Interviewer: The target is the bacterial UPF0291 protein C805_01341: MEQSKIDRINVLAQKSKAEGLTEAEKKEQDLLRKEYIANIRRNLRAQLDSIDVVNPDGTTENLGEKYGNKEAN

The starting minibinder is: GPKLLFRKTIILLVSDSDKGETYEFTIIVEMYEDYTLTFSFKVNGVLRGKLSEIAKSKSEISKLKNRFLDMAQEAIEKVINGEADDLN

Predicted complex (target, then binder):
Amino acid sequence: MEQSKIDRINVLAQKSKAEGLTEAEKKEQDLLRKEYIANIRRNLRAQLDSIDVVNPDGTTENLGEKYGNKEAN
Amino acid sequence: GPKLLFRKTIILLVSDSDKGETYEFTIIVEMYEDYTLTFSFKVNGVLRGKLSEIAKSKSEISKLKNRFLDMAQEAIEKVINGEADDLN
Repeated sequence: MEQSKIDRINVLAQKSKAEGLTEAEKKEQDLLRKEYIANIRRNLRAQLDSIDVVNPDGTTENLGEKYGNKEAN
Repeated sequence: GPKLLFRKTIILLVSDSDKGETYEFTIIVEMYEDYTLTFSFKVNGVLRGKLSEIAKSKSEISKLKNRFLDMAQEAIEKVINGEADDLN
């Protein structure tokens, strides 16, 4: 997510506390926050999906691998 | 108790939209010798969420991971929305 959007989120938050936001500014704030949240969740999922857990039986299990949903050709 | 076999730590930095302050999320994934799989996270060093279950199948592992993602997302949303005080 671009730093300019993060900066805009901060500006809107400060304005909201000081004097309130217009309806258009409330919509802008909501969209920017949702975009930021989605980017962070996507990053966390990607990092979790890269982990290979070691099972008690000595096998490894990748957290991103889905069961039974991929067809072998 | 059961012996820890595996631990992985992930660090995420999340900005508070009100103050521009950075909150450090520490995500910890642990597997124990009895198949206990634990997902937990700390915010600025304070434990805020933990899910721990015996997970013997790939399906159980995936479900626990997804439940953890939902739990962590709620805390992340509070920080981004300027509601970090609600974590305490």

Designer: Every structure and effect here comes from comparing computed predictions, not from measurement.

Interviewer: What is the expected outcome of the binder replacement I11→A?

Designer: Binding is likely comparable, so the start remains the working design. Neither side chain at this first-strand position keeps in contact with the target, which may explain the tolerance.

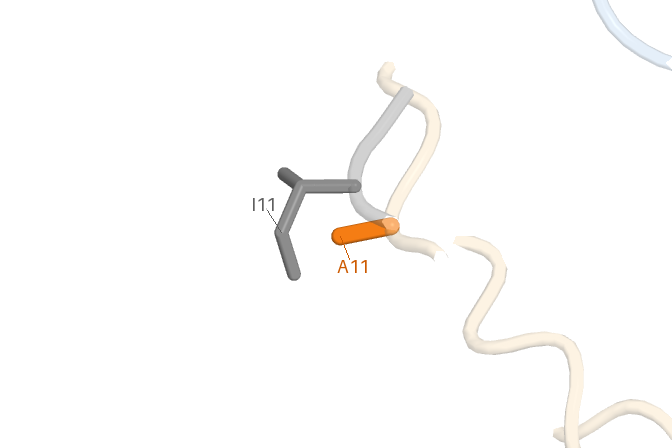
I11→A, with the old side chain gray and the new one orange; target residues, blue in close-ups, are too distant to appear here. Throughout, dashed lines are the polar contacts of just the one model drawn; only those that persist from model to model count as bonds in the text.

Interviewer: Is the Y35→G variant a stronger binder than the working design?

Designer: No, it is predicted to be equivalent. The third-strand tyrosine rests against target N55 and P56, and glycine gives that up. New contacts elsewhere, including binder I10 with target L44, may compensate.

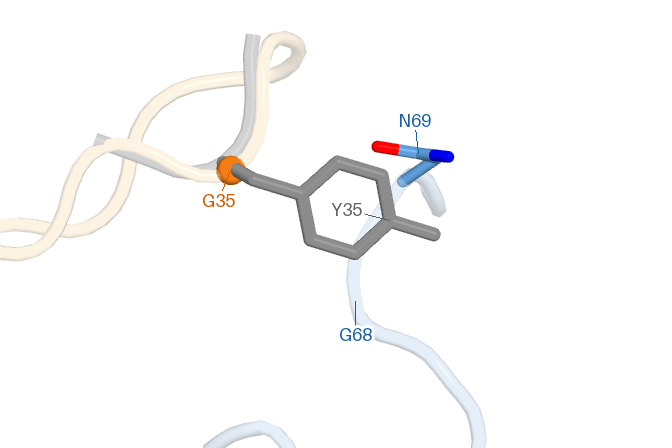
Y35→G, with the old binder overlaid on the new pose, beside target G68 and N69.

Interviewer: Does F39→L gain or lose affinity?

Designer: Neither; modelled affinity is conserved. Phenylalanine on the third strand meets target L63, whereas leucine only grazes target L48. Nonpolar contacts rearrange elsewhere, apparently with little net effect.

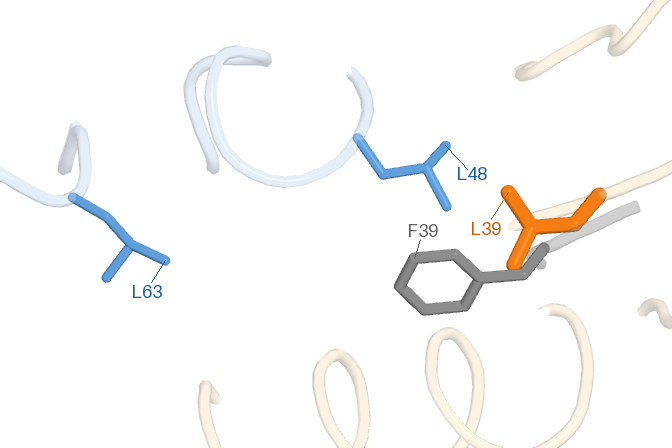
F39→L beside target L48 and L63.

Interviewer: Does V14→N show enhanced affinity?

Designer: No, predicted affinity is comparable. The first-strand valine only brushes target Y36 and I40, so there is probably little to lose. Asparagine finds no lasting partner, and the binder settles into a different position.

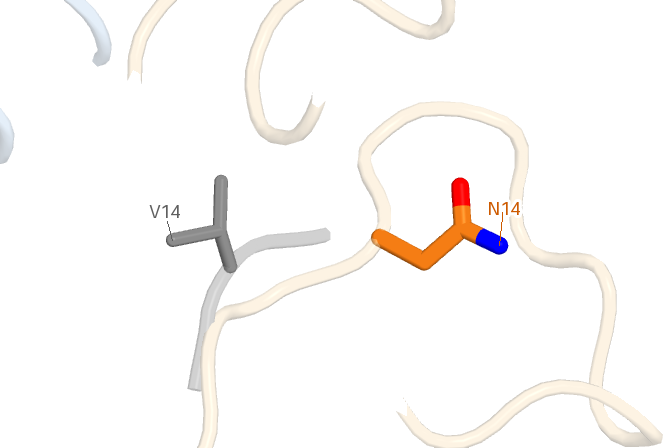
V14→N, with the old binder overlaid on the new pose and no target residue in range.

Interviewer: What outcome is expected from S17→F?

Designer: Binding is likely improved, and this becomes the working design. The loop serine hydrogen-bonds to target R33, while phenylalanine lies against target I9, N10 and Y36. Covering that helical surface with a large nonpolar ring plausibly outweighs a hydrogen bond that water could also supply.

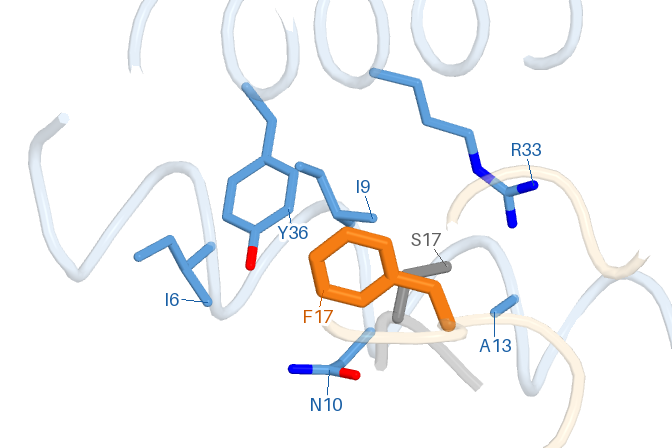
S17→F among target I6, I9, N10, A13, R33 and Y36.

Interviewer: Is F6→V a stronger binder than this working design?

Designer: No, it is modelled as equivalent. The first-strand ring spans target I51, D52 and V53, while valine reaches just V54. The broader coverage seems dispensable, though the working design keeps F6.

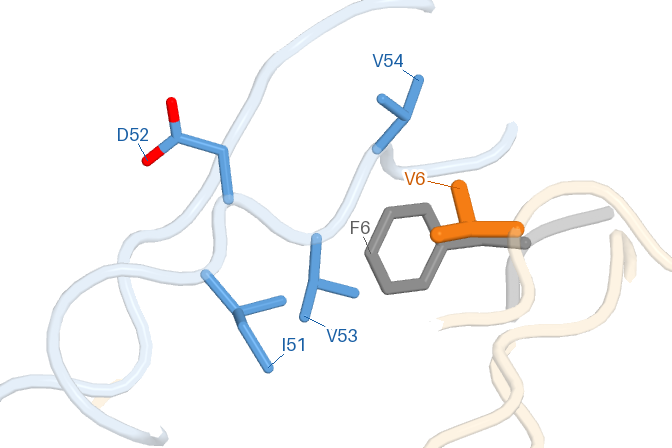
F6→V beside target I51, D52, V53 and V54.

Interviewer: Explain whether S57→L gains or loses affinity.

Designer: It loses a great deal of predicted affinity, so serine stays. Neither residue, in the loop before the binder's helix, holds on to the target. However, the binder repositions, separating its L5 and M31 from target P56 and its F6 from target V53. Serine often caps the start of a helix, which leucine cannot do, but that explanation is only an inference.

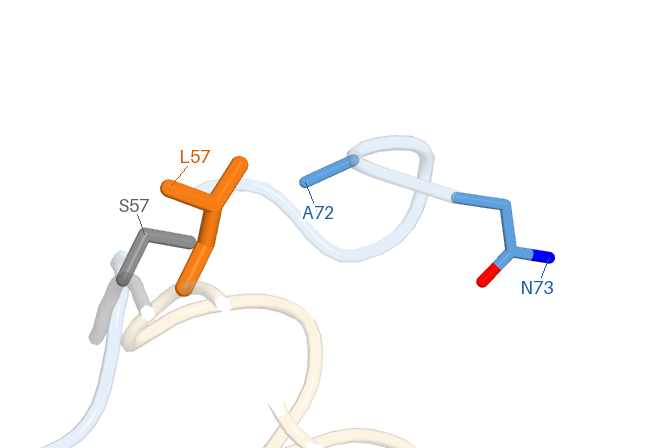
S57→L near target A72 and N73.

Interviewer: Does K56→Q enhance affinity?

Designer: No, computed affinity is comparable. Neither side chain in this loop engages the target consistently. Nearby binder K58 loses its salt bridge to target E61 without evident cost.

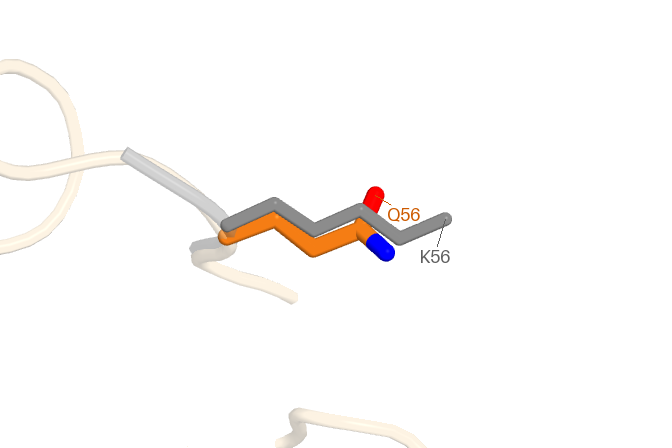
K56→Q, with no target residue near enough to show.

Interviewer: How is F6→S expected to compare with the working design?

Designer: Binding is likely similar. Serine gives up the ring's contacts with target I51, D52 and V53, while binder I10 and F39 pick up target L44 and L48, respectively. As with valine, this suggests that binder position 6 need not be large.

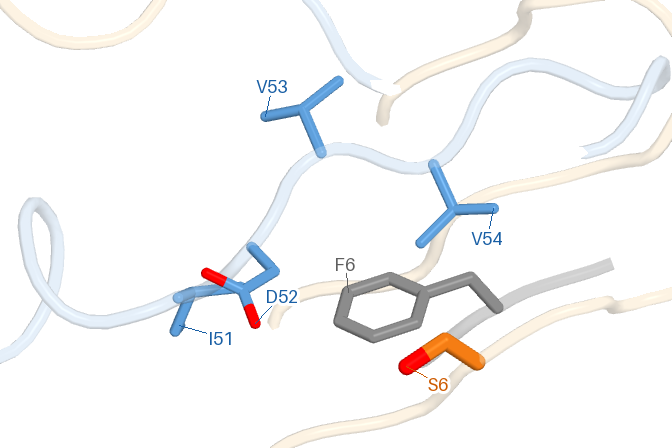
F6→S beside target I51, D52, V53 and V54.

Interviewer: Is the K58→Q variant a stronger binder?

Designer: No, equivalent in the prediction. Lysine, at the start of the binder's helix, forms a salt bridge with target E61 and hydrogen-bonds to the backbone of target N62 and G64. Glutamine keeps only the N62 bond, so the charge appears optional.

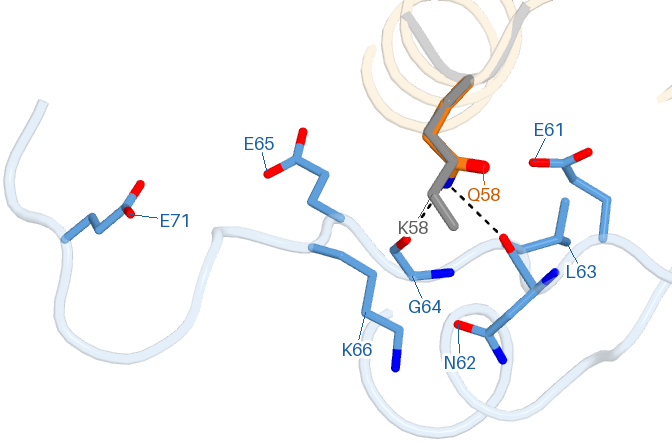
K58→Q with target E61 through K66, and E71.

Interviewer: Does D70→E gain or lose affinity?

Designer: Neither; expected affinity is conserved. Aspartate on the binder's helix pairs with target R41. The longer glutamate has the same charge but does not maintain that salt bridge, which may therefore contribute little.

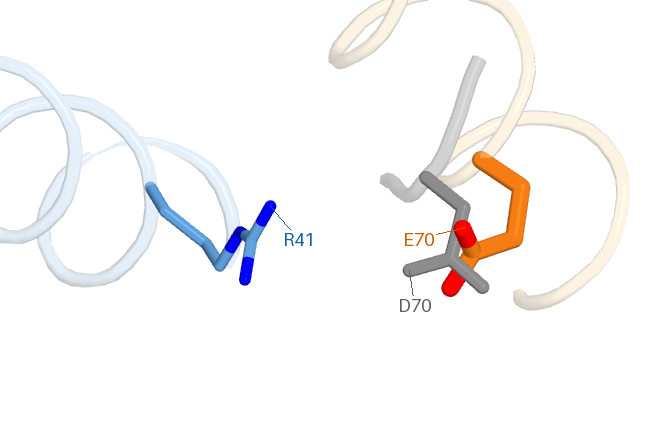
D70→E beside target R41.

Interviewer: Does I80→V show enhanced affinity over the working design?

Designer: Yes, predicted affinity is enhanced, and V80 joins F17 in the working design. Late in the helix, both residues nestle against target R33, Y36 and I37 and make a backbone hydrogen bond to R33, so those contacts do not explain the gain. The smaller valine may let the surfaces fit more closely: binder I76 now meets target I37, and binder I10 meets target L44.

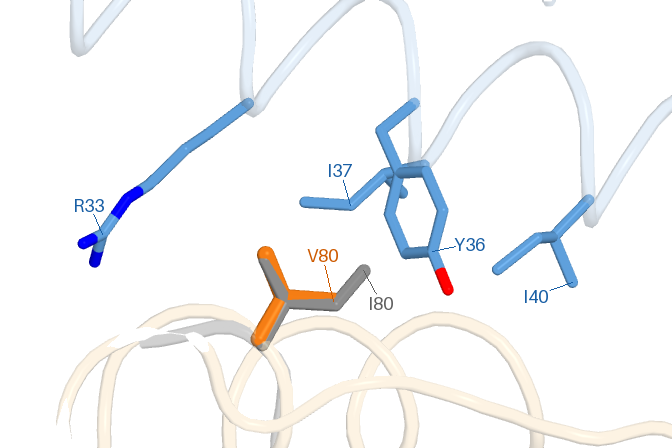
I80→V among target R33, Y36, I37 and I40.

Interviewer: Report the expected outcome of M31→R.

Designer: Binding is likely improved, and the replacement is carried forward. Methionine on the second strand touches target V53 and P56. Arginine keeps V53, lets go of P56, and adds a hydrogen bond to target N55 and a salt bridge with target E61. Its nonpolar stem and charged tip probably suit this mixed patch.

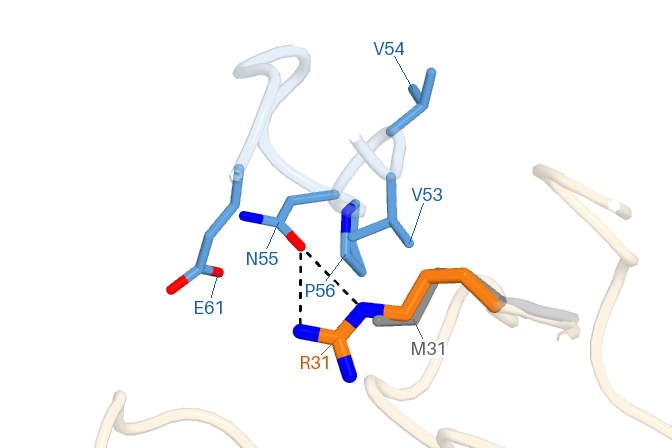
M31→R among target V53, V54, N55, P56 and E61.

Interviewer: Is E33→S a stronger binder than that working design?

Designer: No, it is computed to be equivalent. Glutamate and serine in this binder loop both merely skim target P56, so removing the charge changes little at the interface.

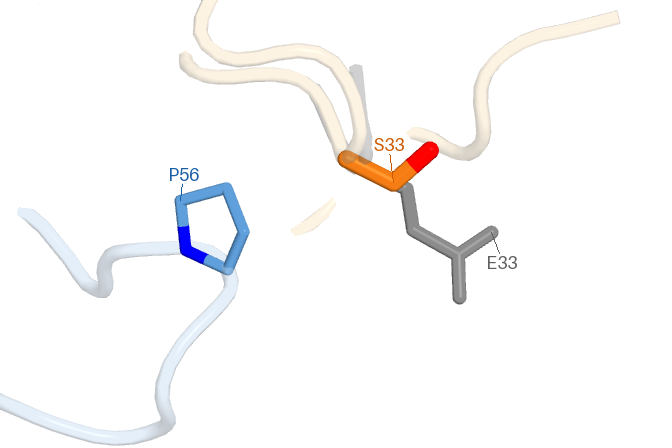
E33→S near target P56.

Interviewer: Explain whether S15→Q gains or loses affinity.

Designer: Neither; predicted affinity holds. Glutamine loses the first-strand serine's side-chain hydrogen bond to target Y36, but still leans on that tyrosine and bonds to it through the backbone. Those retained contacts may be enough.

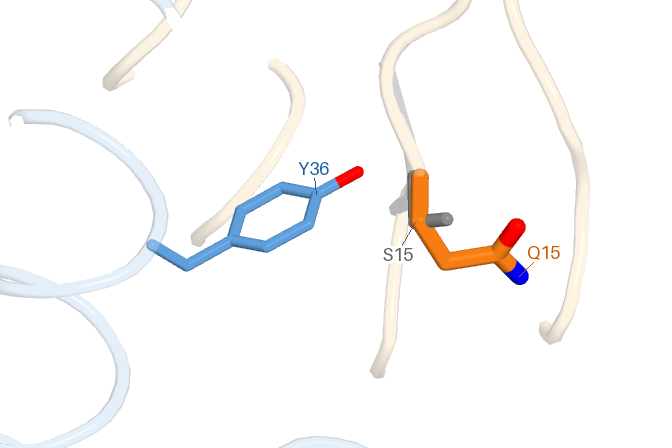
S15→Q beside target Y36.

Interviewer: Does E77→Y enhance affinity?

Designer: No, modelled affinity is comparable. Both side chains reach from the binder's helix to target I37, and the aromatic ring finds no additional partner.

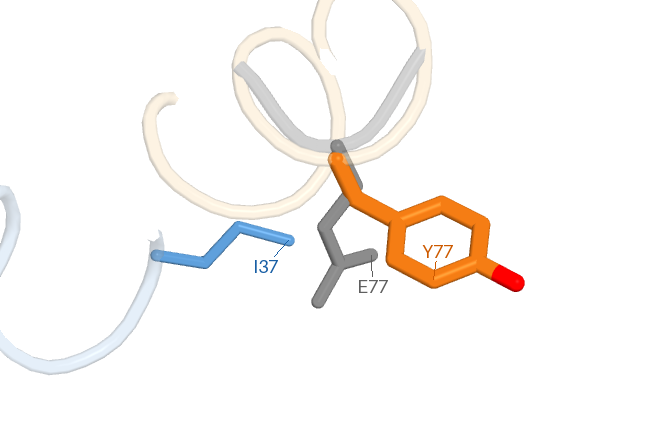
E77→Y beside target I37.

Interviewer: What outcome is expected from L12→S?

Designer: Binding is likely comparable, and leucine stays. It sits against target L44 from the first strand, whereas serine only glances off target I40. Binder I10 also loses target L44. Shedding nonpolar contact usually costs something, so the contacts leave this tolerance unexplained.

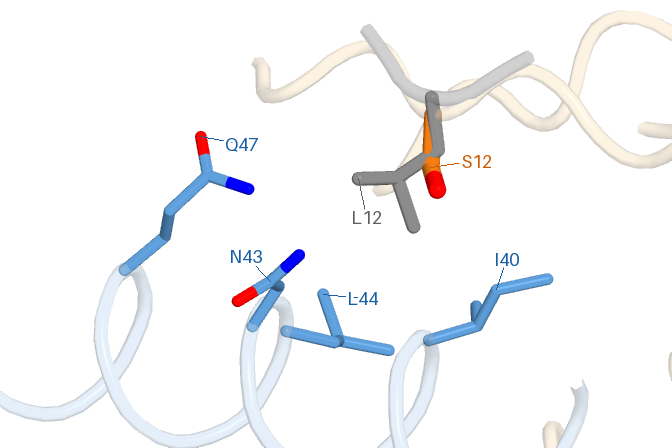
L12→S among target I40, N43, L44 and Q47.

Interviewer: Which design comes out best overall?

Designer: The one combining S17→F, I80→V and M31→R, which is predicted to bind far better than the start and has a confidently modelled interface: GPKLLFRKTIILLVSDFDKGETYEFTIIVERYEDYTLTFSFKVNGVLRGKLSEIAKSKSEISKLKNRFLDMAQEAIEKVVNGEADDLN

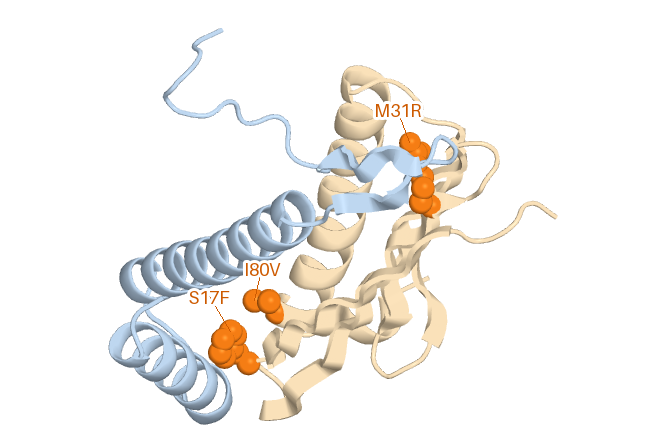
The whole final complex, with the target pale blue, the binder pale orange and side chains that differ from the start as orange spheres.

Interviewer: What does this target want from a binder?

Designer: The predictions favor a long nonpolar face with polar partners along its edges. Binder I10, L12, I27, F39, L69 and I76 cover the target's helical stripe of I37, I40, L44 and L48. Around them, binder D18, K65 and D70 pair with target R33, D49 and R41, respectively, though several of these binder positions are never varied.

The clearest preferences are an aromatic ring at binder position 17 against target I9, N10 and Y36, a compact valine at binder position 80 beside target R33, Y36 and I37, and an arginine at binder position 31 reaching target N55 and E61.

Binder positions 6, 12, 35 and 39 each accept a smaller side chain, although that says nothing about shrinking them together, and extra bulk at binder position 77 brings no predicted benefit. The replacement to avoid is leucine at binder position 57, where the predictions strongly favor serine even though it has no lasting partner on the target.